# Designing a minibinder for a Francisella tularensis sensor histidine kinase

The target is a sensor histidine kinase from Francisella tularensis, possibly just one domain of it: LQKSMLSSVSHDLKTPLASILGALSSIKSYKDSFNPEQQVEILDLALTESKRLDSYIDNIIQMIKVDSGKLSLNIQNVNSNFFLT

The starting binder is a 64-residue minibinder: SEIFKAVIKIIAPIIGIIAAINDDDDTEEELEELLDLVDDEDKEEVKEEFRKGKKLIKDIIKNL

Folding the sequences together gives this model.
Amino acid sequence: LQKSMLSSVSHDLKTPLASILGALSSIKSYKDSFNPEQQVEILDLALTESKRLDSYIDNIIQMIKVDSGKLSLNIQNVNSNFFLT
Amino acid sequence: SEIFKAVIKIIAPIIGIIAAINDDDDTEEELEELLDLVDDEDKEEVKEEFRKGKKLIKDIIKNL
């Protein structure tokens, strides 16, 4: 069932989300411990991970639409990136 | 600082998605943690992104 699948996905998202929040918190709490290059490096890693999560969720939403039989008419709409922006 | 804000804008709606799926107060705590990282002037924008994520999932479930 799609709700069961979404619940599984939400559970799997909490660990990487916590990691991203931890990275942001570290930058804010220990700003003076990092030179500007290190700050950018840590933030770039967090950004990359955030984009992976965003793509993962988009893929799951598309799978739900395929399972419901709606995606064969909506494949073009995925290219609009509504969710990612 | 721009990268910091970009990360926040991406993860705020993800937190909203999780909240809508779980109907769970624990996700509200993650929203508050995120808001603590953001300047007061930007907090309302972050809350709006959170709500967008919640609405997205609720609309998908409703339309199935």

The site is helical and largely hydrophobic. Target leucines and isoleucines, including L17, L21, L24, L43, L47, I57 and I61, lie among polar residues such as S10, K14, K28 and D54. The binder's first helix covers much of this surface, its second meets target L21 through K28, and its third reaches target I61.

All structures and binding effects described here are predictions, not measurements. Each design is compared with its parent, the best design up to that point.

## 1. D39Y

What happens when D39Y puts a tyrosine in the loop after the binder's second helix? Computed binding goes down sharply, and the parent stays. The aspartate has no steady contact with the target, yet the variant cannot be placed reliably. The contacts do not explain this, though aspartate may help shape the loop.

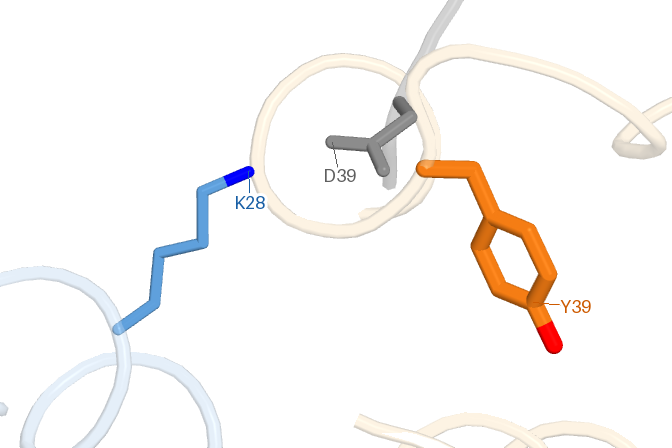
Binder substitution D39Y is shown near target K28, with the old side chain gray, the new one orange and the target blue. Each close-up shows one of several predicted models, with close polar atoms joined by dashes; a bond that most other predictions lack is treated as absent in the text.

## 2. I11W and D36H

How does the binder fare with I11W in its first helix and D36H in its second? The pair is predicted to be highly deleterious and is dropped. In the parent, binder I11 nestles against target L17, I20 and L21, while binder D36 grazes target K28. The variant has no dependable bound arrangement. Tryptophan may be too large here, but its effect cannot be separated from the histidine's.

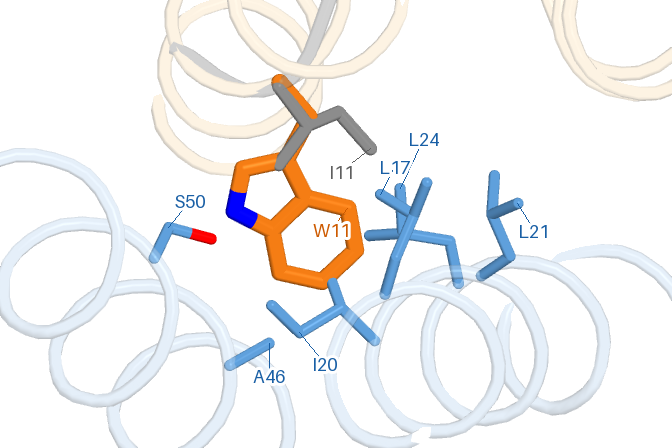
I11W is shown with target L17, I20, L21, L24, A46 and S50, the variant overlaid on the parent's pose.

## 3. V38E

What does a negative charge do just after the binder's second helix, as in V38E? The modelled interaction gets much weaker, so valine remains. It only brushes target K28, and glutamate finds no lasting partner. Nearby, however, binder E33 loses target L21, and binder L37 loses its packing against target L24 and S25. This suggests that valine helps position the second helix.

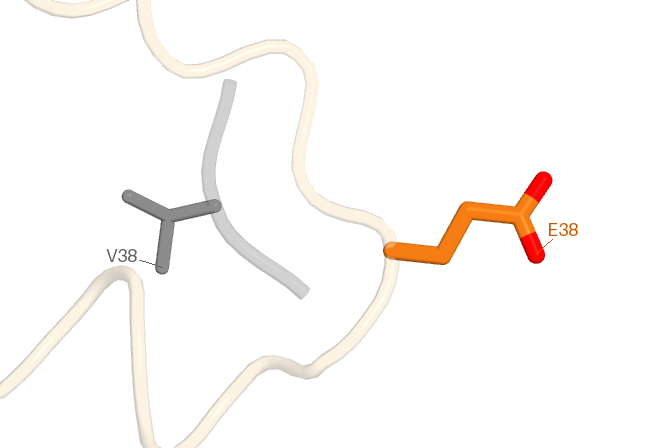
V38E is shown with the parent overlaid on the new pose and no target residue near enough to draw.

## 4. I14L

Does I14L, which moves a side-chain branch in the binder's first helix, matter? It is predicted to be neutral, and the parent stands. Leucine keeps target L53 and I57 while trading D54 for L17. Binder I18 gains target K14 and L17 as binder I15 loses target L17. The packing seems to be redistributed without a net gain.

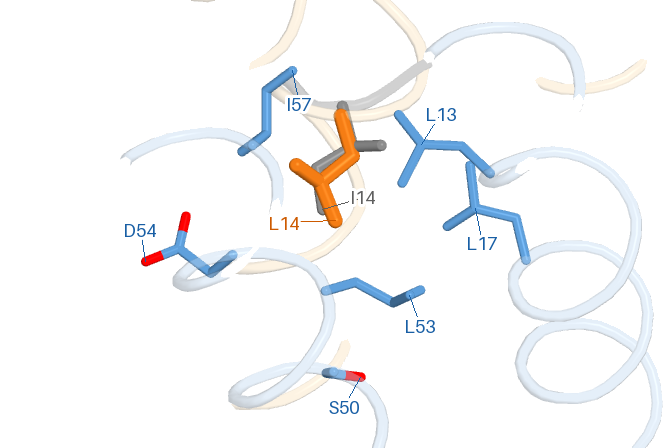
I14L is shown with target L13, L17, S50, L53, D54 and I57.

## 5. E33K

What follows when E33K reverses a charge on the binder's second helix? Computed binding stays about level, and the substitution is not kept. Glutamate rests against target L21, whereas lysine has no steady contact; elsewhere, binder L56 meets target I61. A leucine offers no partner for either charge, which may explain the indifference.

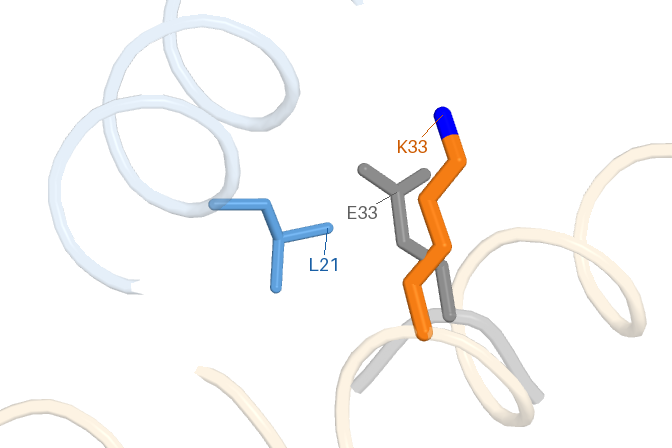
E33K is shown beside target L21.

## 6. F4Y and I60V

What comes of pairing F4Y in the binder's first helix with I60V in its third? The modelled interaction is about as strong as before, and neither is adopted. Tyrosine retains target L24 and L43 and adds I27. The shorter valine only skims target I61, which binder L56 now contacts, and binder L37 loses its backbone hydrogen bond to target K28. The substitutions may each be harmless, or may offset one another.

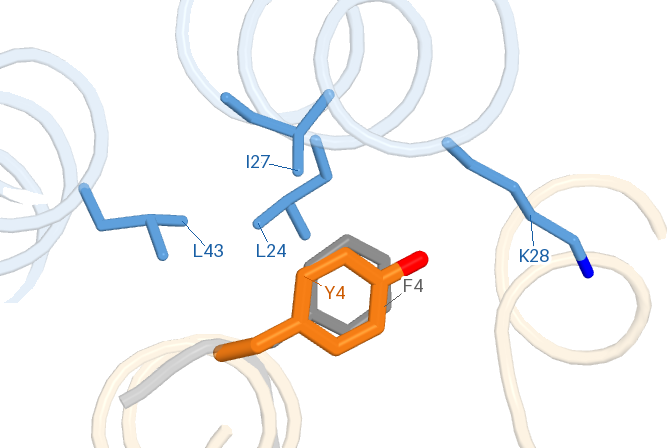
F4Y is shown with target L24, I27, K28 and L43.

## 7. I18F

How does I18F, an aromatic ring late in the binder's first helix, affect things? The design is far less likely to bind, by the model, and is set aside. Isoleucine lies against target S10 and L13, but phenylalanine keeps only L13. A new salt bridge between binder D39 and target K28 does not compensate. The rigid ring probably fits poorly between the helices, despite being hydrophobic.

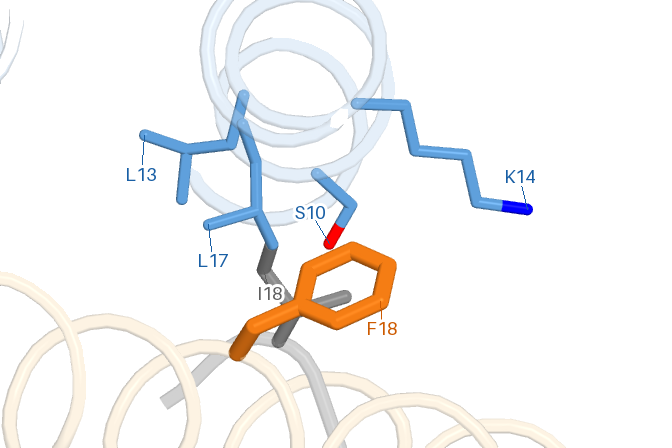
I18F is shown with target S10, L13, K14 and L17.

## 8. I14L and I57M

What if I14L returns alongside I57M in the binder's third helix? Computed binding goes up, and this design becomes the parent. Binder L14 touches target L53, D54 and I57, just as isoleucine does. Binder position 57, previously without a steady contact, now reaches target I61. Since I14L alone is neutral, the flexible methionine probably makes the difference, either by itself or together with the leucine.

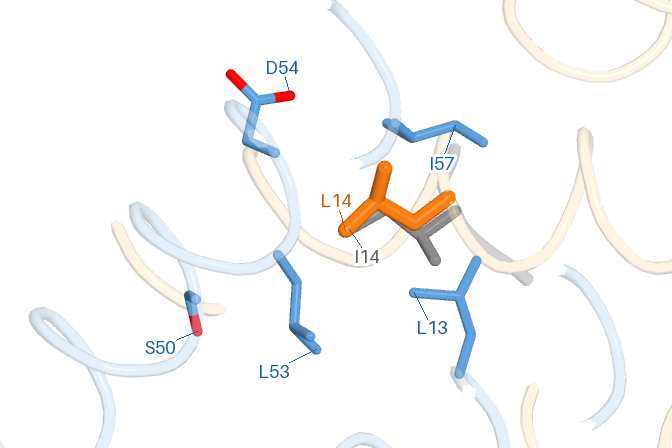
I14L is shown with target L13, S50, L53, D54 and I57.

## 9. L37F and I61V

What is the effect of L37F in the binder's second helix with I61V in its third? Together they are predicted to impair binding severely, leaving the parent in place. Binder L37 sits against target L24, S25 and K28, with a backbone hydrogen bond to that lysine, and binder I61 meets target L6. No trustworthy complex emerges for the variant. Crowding by the ring, lost reach with valine, or both could be responsible.

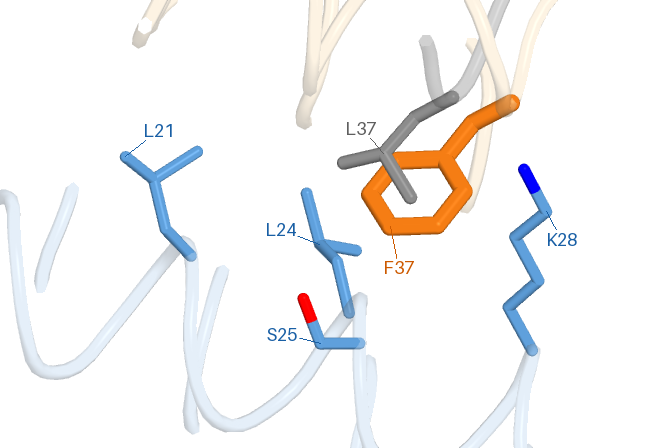
L37F is shown with target L21, L24, S25 and K28.

## 10. N22L

What happens when N22L swaps an amide for a hydrocarbon in the loop after the binder's first helix? The modelled interaction gets weaker, so asparagine stays. Leucine touches target S7, S10 and H11 but cannot reproduce asparagine's hydrogen bond to S10. This polar patch appears better served by a hydrogen bond than by broader nonpolar contact.

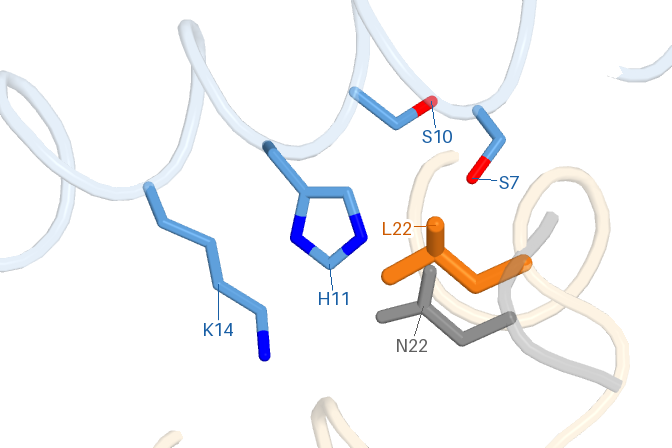
N22L is shown with target S7, S10, H11 and K14.

## 11. I10H and I21W

How does the binder's first helix respond to I10H with I21W? Computed binding goes down steeply, and both are discarded. In the parent, binder I10 contacts target S50 and binder I21 contacts target L6; the variant's placement is too uncertain to assign contacts. Histidine adds polarity and tryptophan adds bulk, and either might disturb this aliphatic face.

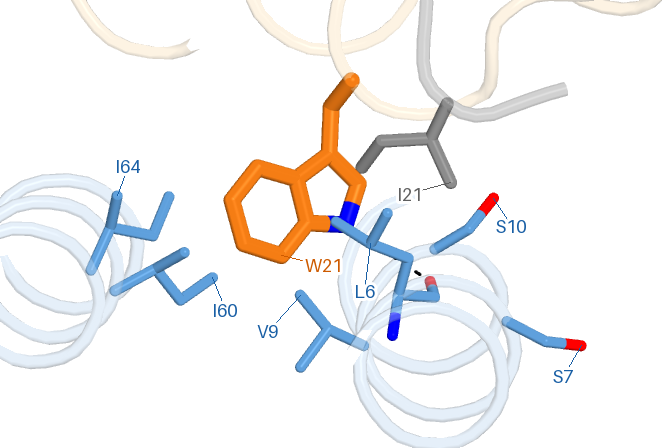
I21W is shown with target L6, S7, V9, S10, I60 and I64.

## 12. I11V and D39F

What about I11V in the binder's first helix, combined with D39F in the loop after its second? The combination is predicted to be strongly deleterious and is not carried forward. The variant has no reliable docking arrangement. Valine may underfill the space by target L17, I20 and L21. However, although binder D39 only grazes target K28, D39Y alone is very damaging in the model, so another aromatic there could account for the loss.

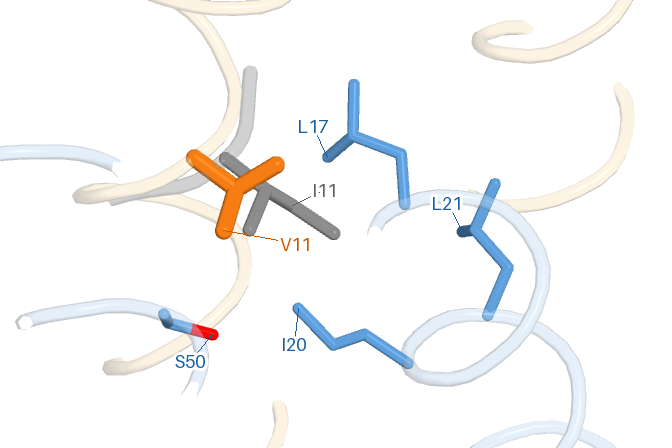
I11V is shown with target L17, I20, L21 and S50, the variant overlaid on the parent's pose.

## 13. E30M

What does E30M do by replacing an acid with methionine in the binder's second helix? It is predicted to improve binding, and the design becomes the new parent. Glutamate touches only target L21, while methionine spreads across K14, L17, A18 and L21. A flexible nonpolar chain plausibly suits this patch, including the lysine's hydrocarbon stem. Binder D24 also gains a salt bridge with target K14, and binder L14 and I60 reach target L17 and I64, respectively.

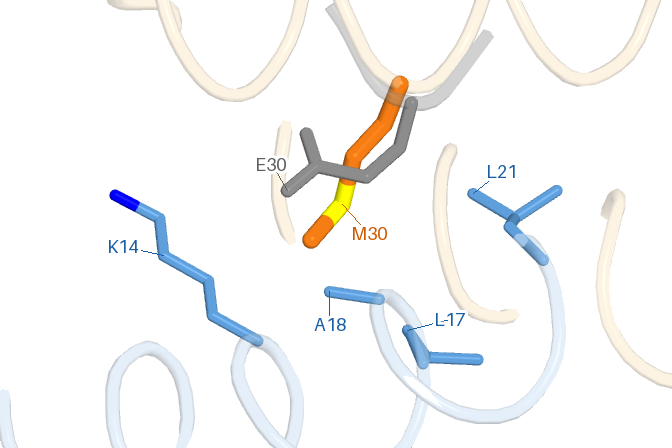
E30M is shown with target K14, L17, A18 and L21.

## 14. L34A

What results from trimming a side chain one turn further along the binder, with L34A? The design is less likely to bind, by the model, so leucine is retained. Leucine rests on target L21, which alanine hardly reaches. Binder I8 gains target L24, but binder I10 loses target D54 and binder I60 loses target I64. Leucine's bulk seems to help seat the binder.

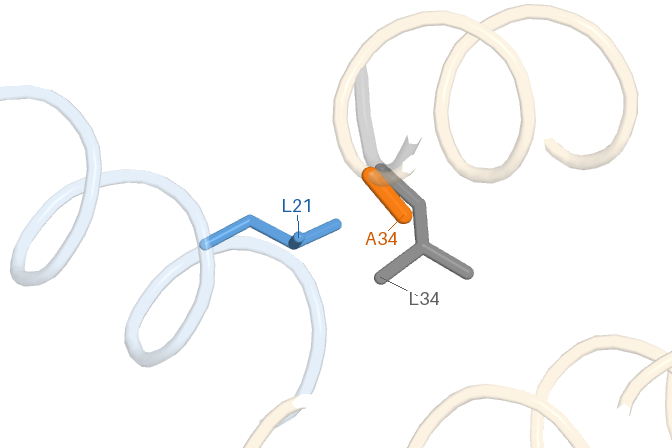
L34A is shown beside target L21.

## 15. E33Q

Does removing a charge from the binder's second helix with E33Q make a difference? Computed binding is essentially unchanged, and the parent stays. Glutamine touches target L21 more lightly than glutamate does. Taken with E33K, this suggests that neither the charge nor the contact contributes much.

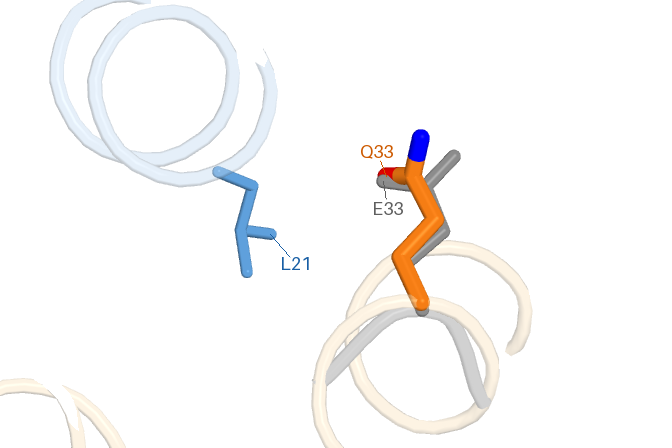
E33Q is shown beside target L21.

## 16. V7I

What does one extra carbon in the binder's first helix do in V7I? The substitution is predicted to be neutral and is not adopted. Isoleucine keeps valine's contacts with target L24, A46 and L47 and adds L43. Binder I3 and F4 already cover that leucine, so there may be little left to gain.

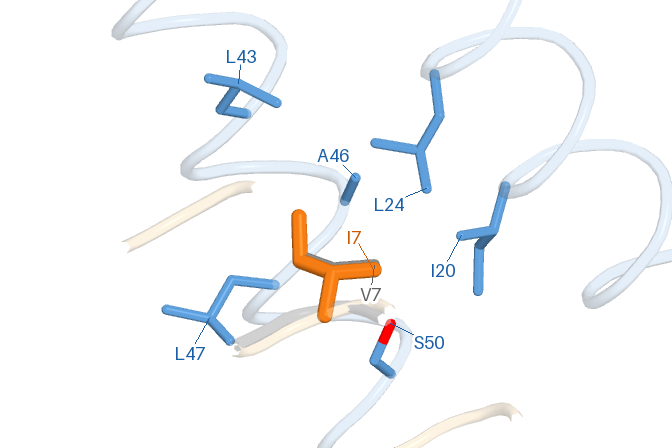
V7I is shown with target I20, L24, L43, A46, L47 and S50.

## 17. L56K

How does L56K, a positive charge on the binder's third helix, play out? The modelled interaction holds about steady, and the parent is kept. Leucine just brushes target I61, whereas lysine lies against it and forms a salt bridge with target D58. The cost of taking the charges partly out of water may cancel their attraction.

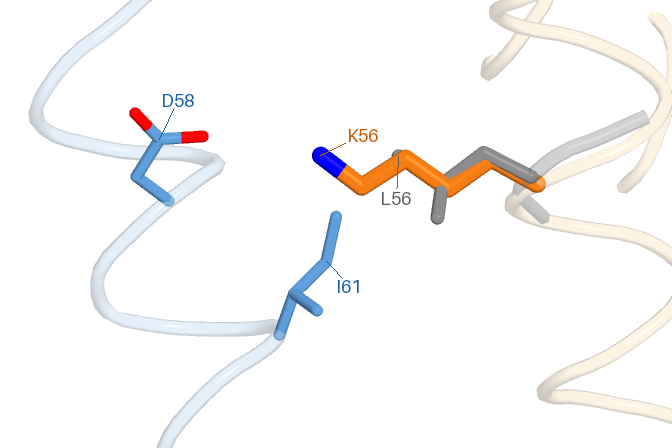
L56K is shown with target D58 and I61.

## The resulting binder

The best design overall is design 13, which carries I14L, E30M and I57M: SEIFKAVIKIIAPLIGIIAAINDDDDTEEMLEELLDLVDDEDKEEVKEEFRKGKKLMKDIIKNL

Its computed binding is far above that of the starting binder, and its interface is predicted with confidence.

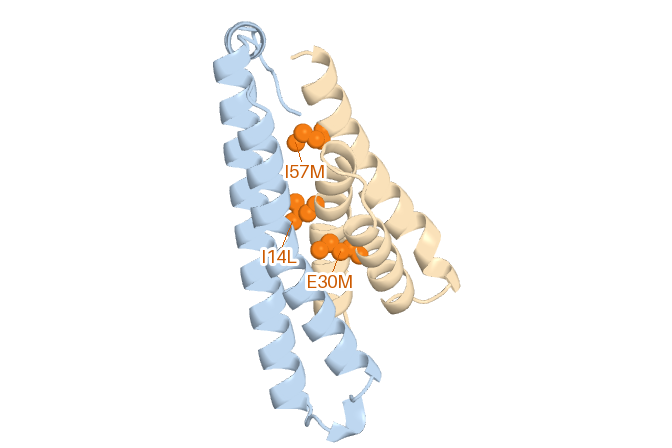
The whole final complex is shown with the target pale blue, the binder pale orange, and the side chains changed by I14L, E30M and I57M as orange spheres.

## What this target wants from a binder

The predictions favor a continuous hydrophobic face on the binder's first helix, built from I3, F4, V7, I10, I11, L14, I17, I18 and I21. Apart from the ring at position 4, these are medium-sized aliphatic side chains, with valine or isoleucine accepted at 7 and isoleucine or leucine at 14.

They also favor nonpolar support from the other helices: methionine at binder position 30 over target K14, L17, A18 and L21, leucines at binder positions 34 and 37 along target L21 to K28, and methionine at binder position 57, tested only alongside L14, against target I61. At the polar edge, the preferred design pairs binder N22 with target S10 and binder D24 with target K14. The charge changes tried at binder positions 33 and 56 make little predicted difference.

In the binder, the models argue against phenylalanine at 18, leucine at 22, alanine at 34, glutamate at 38 and aromatics at 39, even though the last two positions scarcely meet the target. Rings at 10, 11, 21 and 37 also call for caution, although each appears only with a second substitution. Overall, the predictions favor extending nonpolar contact with flexible side chains while preserving the close-fitting central face and the loops around it.